# Editing a nanobody against a helix-hairpin-helix protein

The target is a helix-hairpin-helix domain-containing protein from an Alphaproteobacteria bacterium, possibly just one domain of it.

Target sequence: MNVGRVILFSLALGAAGLPQWAAAAPAQTATKKIVDINSASESDLEQLQGIGPMMAKKIIQGRPYKGRDELVRRKIIPASAYGPIKDHVIARHST

Starting nanobody: QVQLVESGGGLVQAGGSLRLSCAASGSLSSDHIMGWYRQAPGKQRELVAAISYSGLTYYADSVKGRFTLSRDNAKNTVYLQMNSLKPEDTAVYYCNVEDEPDYWGQGTQVTVSS

The target's site combines helical residues Arg68, Asp69, Tyr82 and Lys86 with loops, chiefly Thr31 to Asp36 and Asp87 to Thr95. Numbering is sequential along each chain, following no antibody scheme.

Nothing here has been made or tested; structures and outcomes alike are computed. Each trial edits the incumbent, the best binder so far.

## Trial 1: glycine in place of Ser54

Problem: Ser54, in CDR2, grazes target Asp87. How does glycine affect affinity?

Solution: Predicted affinity decreases. No reliable pose emerges, so the cause is uncertain; glycine may loosen the loop.

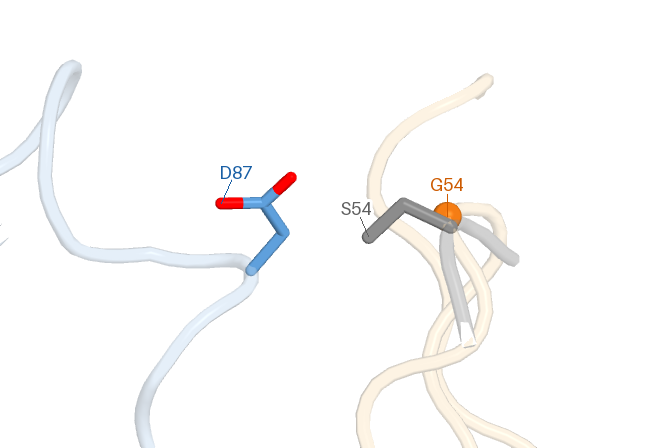
Glycine in place of Ser54 near Asp87, with the old side chain gray, the new orange and target residues blue. Dashes in these pictures mark polar contacts in a single prediction; some don't hold up in repeat predictions, and the text doesn't count them.

## Trial 2: glutamate in place of Asp102

Problem: Asp102, in CDR3, hydrogen-bonds to target His93. Does glutamate diminish binding?

Solution: No, predicted binding is enhanced, and the edit stays. Glutamate keeps the bond and also rests against His93, probably through its extra reach, although binder Glu100 loses its salt bridge to target Lys86.

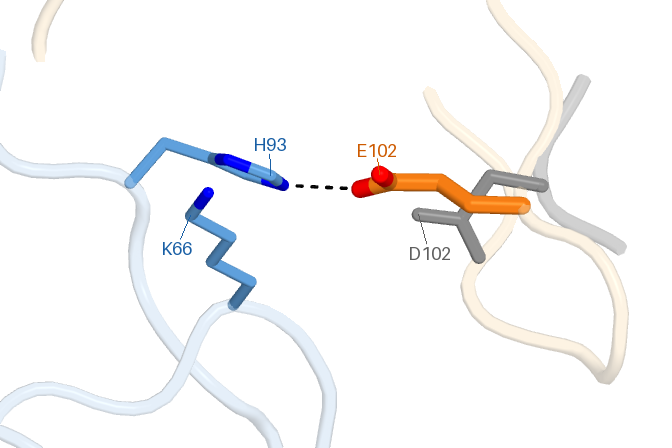
Glutamate in place of Asp102, with target Lys66 and His93.

## Trial 3: leucine in place of Tyr58

Problem: Tyr58, in CDR2, leans against target Ile34. Is binding worse or better with leucine?

Solution: Better, by prediction, and leucine is carried forward. It contacts both Ile34 and Ile90 of the target, suggesting that a smaller aliphatic group fits this hydrophobic patch.

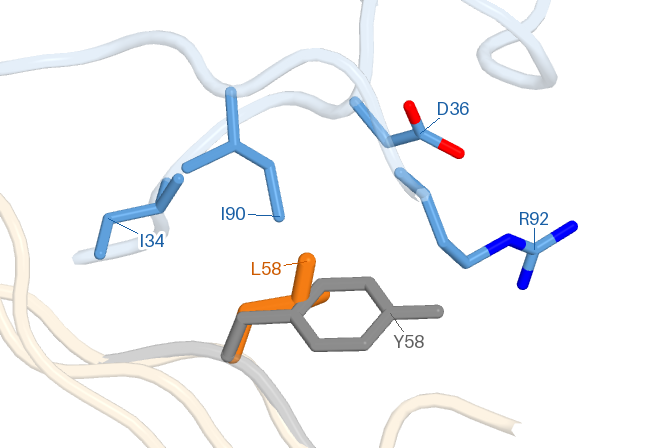
Leucine in place of Tyr58, with target Ile34, Asp36, Ile90 and Arg92.

## Trial 4: tyrosine in place of Glu100

Problem: Glu100, in CDR3, touches target Asp69 despite their like charges. Would tyrosine give the target a stronger partner?

Solution: No, a much weaker one is predicted. Tyrosine still touches Asp69, but binder Ile33 and Leu58 lose contact with target Asp87 and Ile34, respectively. The ring may displace the binder.

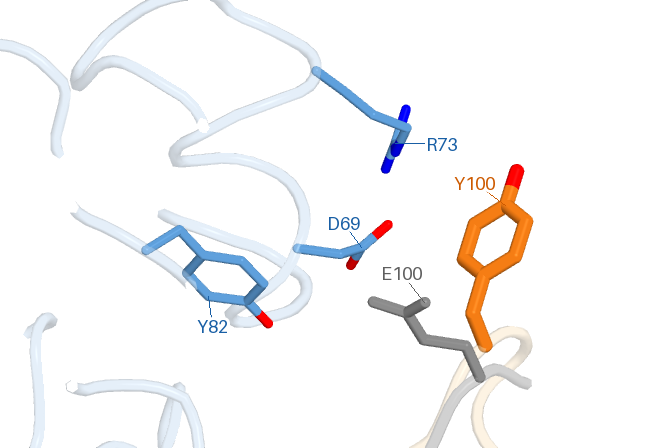
Tyrosine in place of Glu100, with target Asp69, Arg73 and Tyr82.

## Trial 5: serine in place of Asp31

Problem: Asp31, in CDR1, salt-bridges target Lys86, lies near target Asp87 and bonds through its backbone to target Arg68. Evaluate serine's effect on affinity.

Solution: No discernible effect is predicted, and the incumbent stands. Serine keeps the backbone bond and touches Lys86 and Asp87. Lost attraction and lost repulsion may cancel.

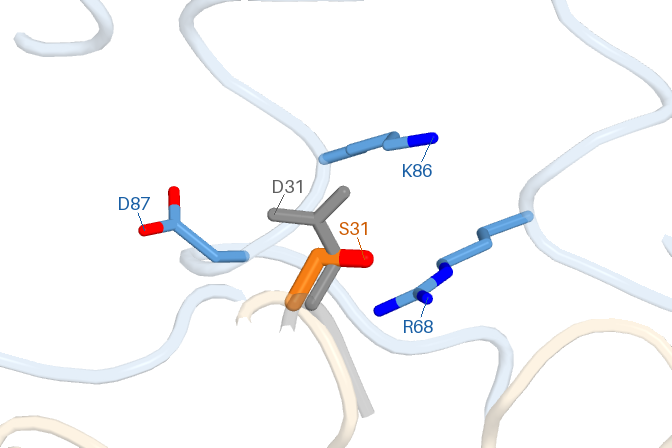
Serine in place of Asp31, with target Arg68, Lys86 and Asp87.

## Trial 6: alanine in place of Ile51

Problem: Ile51, in CDR2, brushes target Ile34. Is binding diminished with alanine?

Solution: Yes, predicted binding is diminished. Alanine brushes Ile34 too, so the contacts offer no explanation; isoleucine may support the binder's own fold.

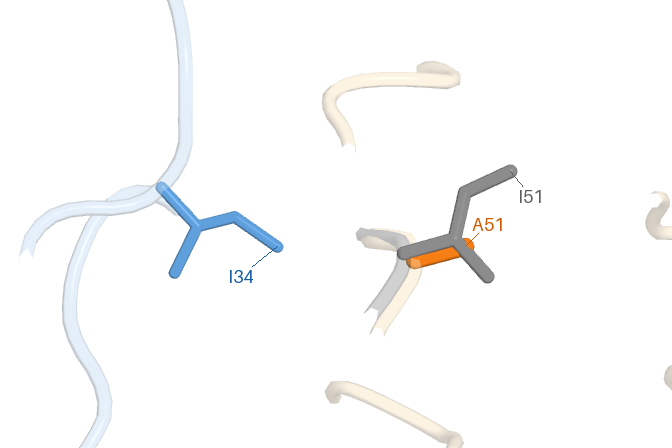
Alanine in place of Ile51, with target Ile34.

## Trial 7: glycine in place of Ala50

Problem: Ala50, in CDR2, lightly touches target Ile34 and Ile90. Is binding worse or better with glycine?

Solution: Far worse, by prediction. The Ile90 contact disappears, as does binder Thr57's backbone bond to Ile34. The methyl group plausibly fills a small gap and steadies the strand.

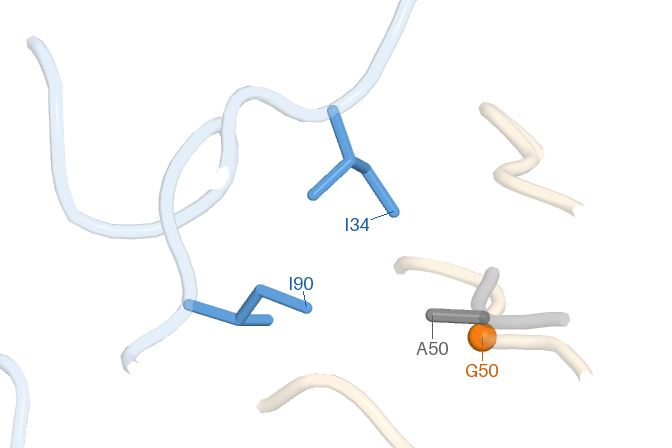
Glycine in place of Ala50, with target Ile34 and Ile90.

## Trial 8: isoleucine in place of Glu98

Problem: Glu98, in CDR3, hydrogen-bonds to the backbone of target Arg68 and Ala91, and touches Arg68 and Ile90. Does isoleucine make a stronger partner?

Solution: No, the modelled partner is much weaker. Isoleucine keeps the Ile90 contact and bonds to Arg68 through its own backbone, but the Ala91 bond goes, and binder Tyr37 releases target His93. This spot probably needs a polar side chain.

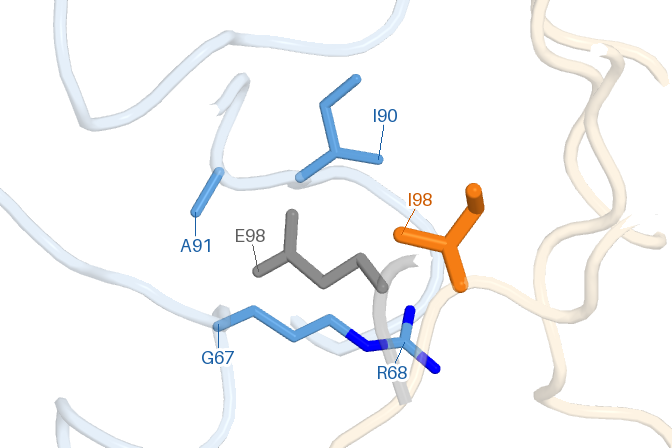
Isoleucine in place of Glu98, with target Gly67, Arg68, Ile90 and Ala91.

## Trial 9: histidine in place of Glu102

Problem: Glu102 lies against target His93 and hydrogen-bonds to it. What does histidine do to affinity?

Solution: Predicted affinity decreases. Histidine keeps both interactions and adds a bond to target Ala91's backbone, while binder Ile33 leaves target Asp87. The contacts explain little; glutamate's negative charge may matter.

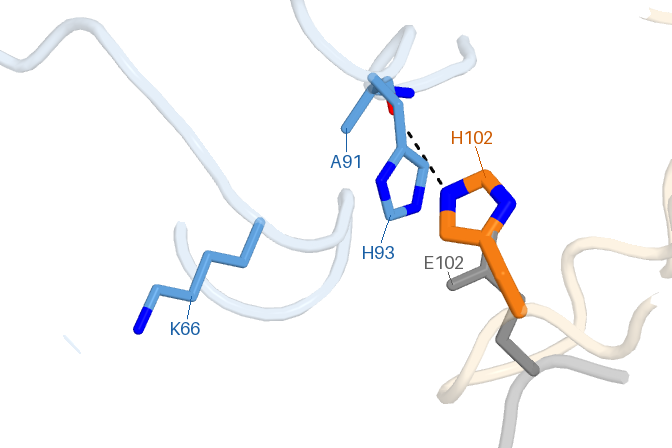
Histidine in place of Glu102, with target Lys66, Ala91 and His93.

## Trial 10: lysine in place of Thr57

Problem: Thr57, in CDR2, shares a backbone-to-backbone hydrogen bond with target Ile34. Does lysine diminish binding?

Solution: No, predicted binding is about the same, and threonine remains. Lysine only skims Ile34, but new contacts, including binder Leu56 against Ile34, may compensate for the lost bond.

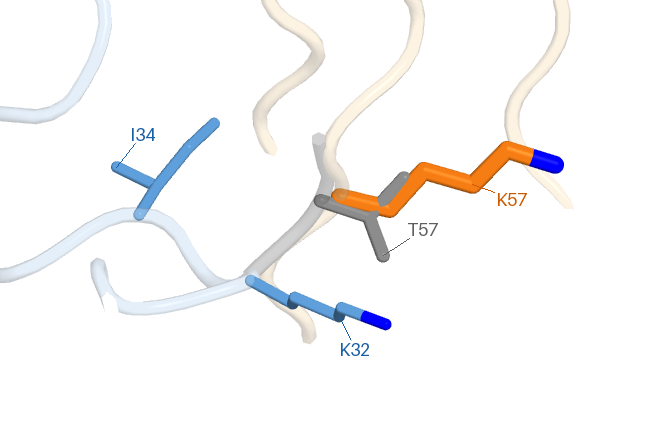
Lysine in place of Thr57, with target Lys32 and Ile34.

## Trial 11: aspartate in place of Glu102

Problem: Glu102 both touches and bonds to target His93. Is binding worse or better with aspartate?

Solution: Worse, as computed. The hydrogen bond survives without the close packing, and binder Ile33 leaves target Asp87. With trials 2 and 9, this suggests that length and charge both count.

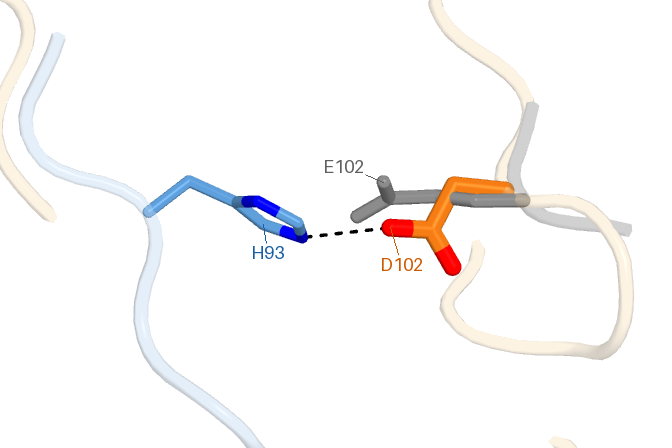
Aspartate in place of Glu102, with target His93.

## Trial 12: aspartate in place of Glu98

Problem: Glu98 reaches the backbone of target Arg68 and Ala91 and touches target Ile90. Would aspartate yield a stronger partner?

Solution: Yes, a stronger one is predicted, and it becomes the incumbent. Aspartate gives up Ala91 and Ile90 but forms a salt bridge and a backbone bond with Arg68. The shorter acid apparently positions its charge better.

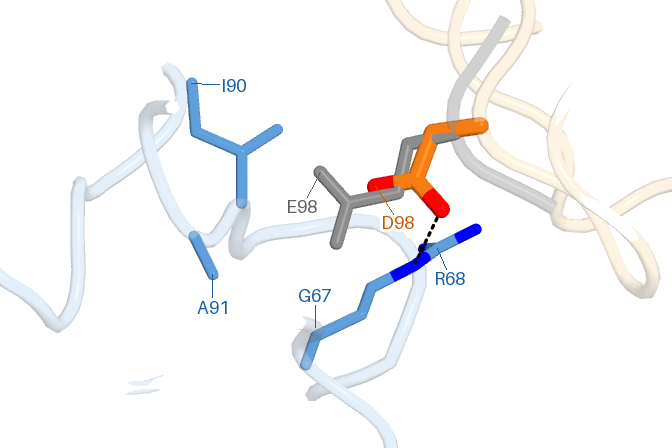
Aspartate in place of Glu98, with target Gly67, Arg68, Ile90 and Ala91.

## Trial 13: serine in place of Asp31

Problem: Asp31 now touches target Lys86 without a salt bridge, still near target Asp87 and backbone-bonded to target Arg68. How does serine affect affinity here?

Solution: Predicted affinity hardly changes, so aspartate stays. Serine preserves the backbone bond and the Lys86 contact, neither of which needs a charge.

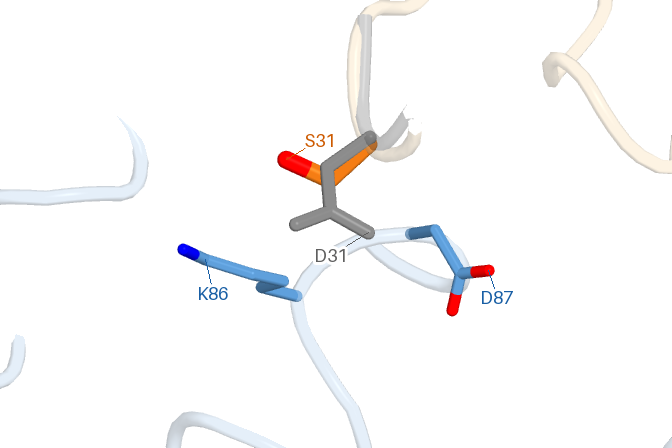
Serine in place of Asp31, with target Lys86 and Asp87.

## Trial 14: tyrosine in place of Ile33

Problem: Ile33, in CDR1, nestles against target Ile34, Arg68 and Ile90. Is binding diminished with tyrosine?

Solution: Yes, greatly, according to the prediction. No dependable pose is found, so crowding by the ring is only a guess.

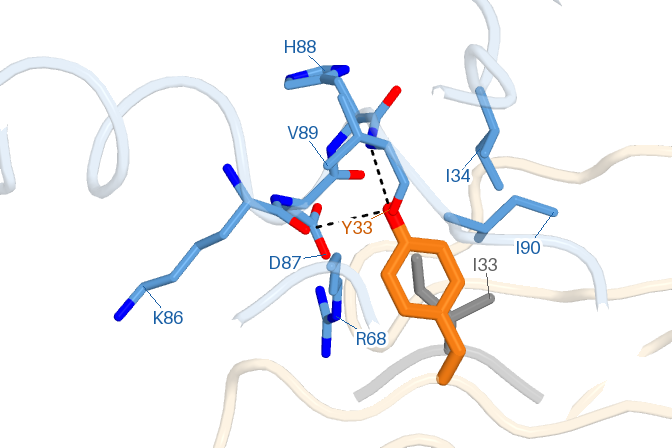
Tyrosine in place of Ile33, with target Ile34, Arg68 and Lys86 through Ile90.

## Trial 15: leucine in place of Asp98

Problem: Asp98 holds target Arg68 by a salt bridge and a backbone bond. Is binding worse or better with leucine?

Solution: It is predicted to be far worse. Leucine touches only target Ile90, and binder Asp99 takes over the salt bridge without rescuing the design. As with isoleucine, a hydrocarbon seems a poor substitute for an acid here.

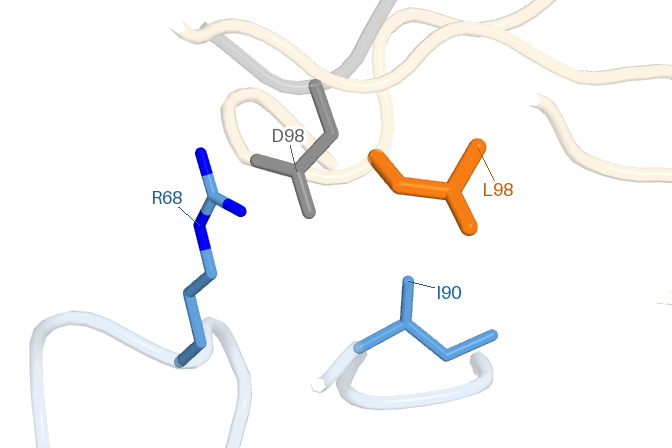
Leucine in place of Asp98, with target Arg68 and Ile90.

## Trial 16: aspartate in place of Leu56

Problem: Leu56, in CDR2, lies against target Lys32 and His88. Does aspartate give the target a stronger partner?

Solution: No, a weaker one is predicted. Aspartate touches target Lys32 and Lys33 and hydrogen-bonds to His88, yet forms no salt bridge. That probably fails to repay the loss of hydrophobic surface and the cost of shedding water.

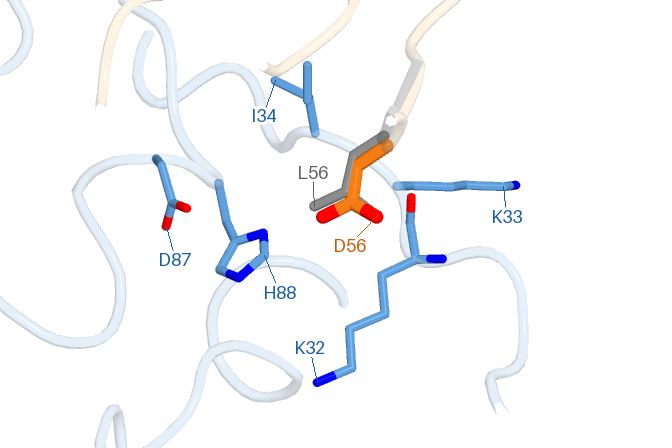
Aspartate in place of Leu56, with target Lys32, Lys33, Ile34, Asp87 and His88.

## Trial 17: serine in place of His32

Problem: His32, in CDR1, makes glancing contact with target Arg68. Evaluate the effect of serine on affinity.

Solution: Predicted affinity increases, and serine is kept. Its own contact remains slight, but binder Glu100 gains a salt bridge to Arg68 and a hydrogen bond to target Tyr82, while binder Ser52 meets target Ile34. The smaller residue may let neighboring loops settle.

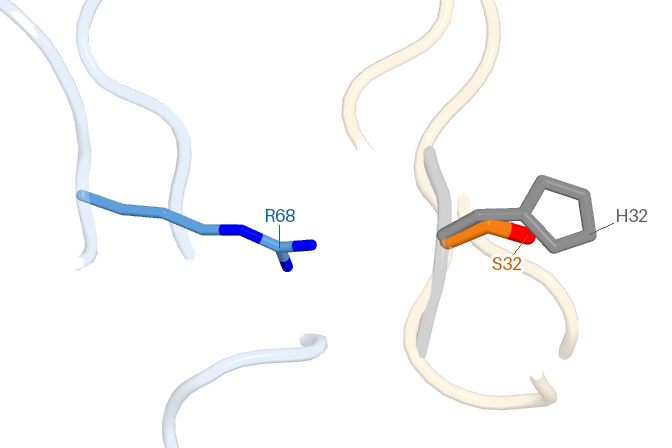
Serine in place of His32, with target Arg68.

## Trial 18: tyrosine in place of Ile33

Problem: Ile33 now contacts target Ile34, Asp87 and Ile90. Does tyrosine diminish binding in this setting?

Solution: Yes, predicted binding falls sharply. Tyrosine bonds to the target backbone from Asp87 to Val89 but loses Ile90, while binder Ser52 and Thr57 lose their hold on target Ile34. The ring likely pushes CDR2 aside.

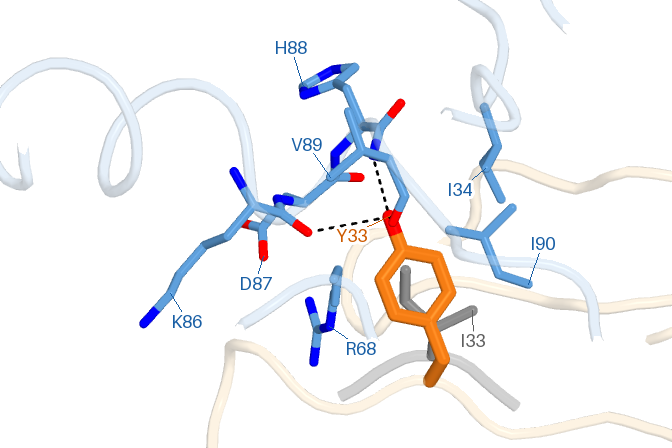
Tyrosine in place of Ile33, with target Ile34, Arg68 and Lys86 through Ile90.

## What this target wants

The best design, from trial 17, carries Ser32, Leu58, Asp98 and Glu102. It is predicted to bind far better than the start, with a confidently modelled interface.

Final sequence: QVQLVESGGGLVQAGGSLRLSCAASGSLSSDSIMGWYRQAPGKQRELVAAISYSGLTLYADSVKGRFTLSRDNAKNTVYLQMNSLKPEDTAVYYCNVDDEPEYWGQGTQVTVSS

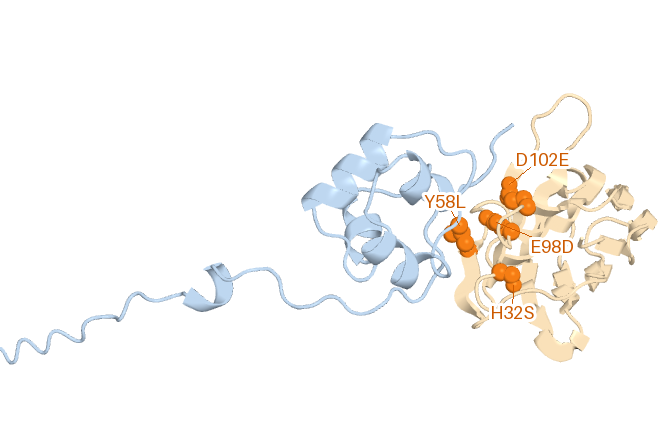
The final complex, target pale blue and binder pale orange, with side chains that differ from the start as orange spheres.

The predictions favor compact aliphatic residues, binder Ile33, Ala50 and Leu58, against target Ile34 and Ile90, with binder Leu56 beside target Lys32 and His88. Around target Arg68 they favor a short acid at binder position 98, glutamate at 100 and small serine at 32. At target His93 they favor glutamate at binder position 102, alongside framework Tyr37 and Trp104, which go unedited.

Binder position 31 tolerates serine, and 57 lysine. The predictions argue against tyrosine at 33 or 100, hydrophobic residues at 98, aspartate at 56, and trimming Ala50, Ile51 or Ser54, however slight their contacts look.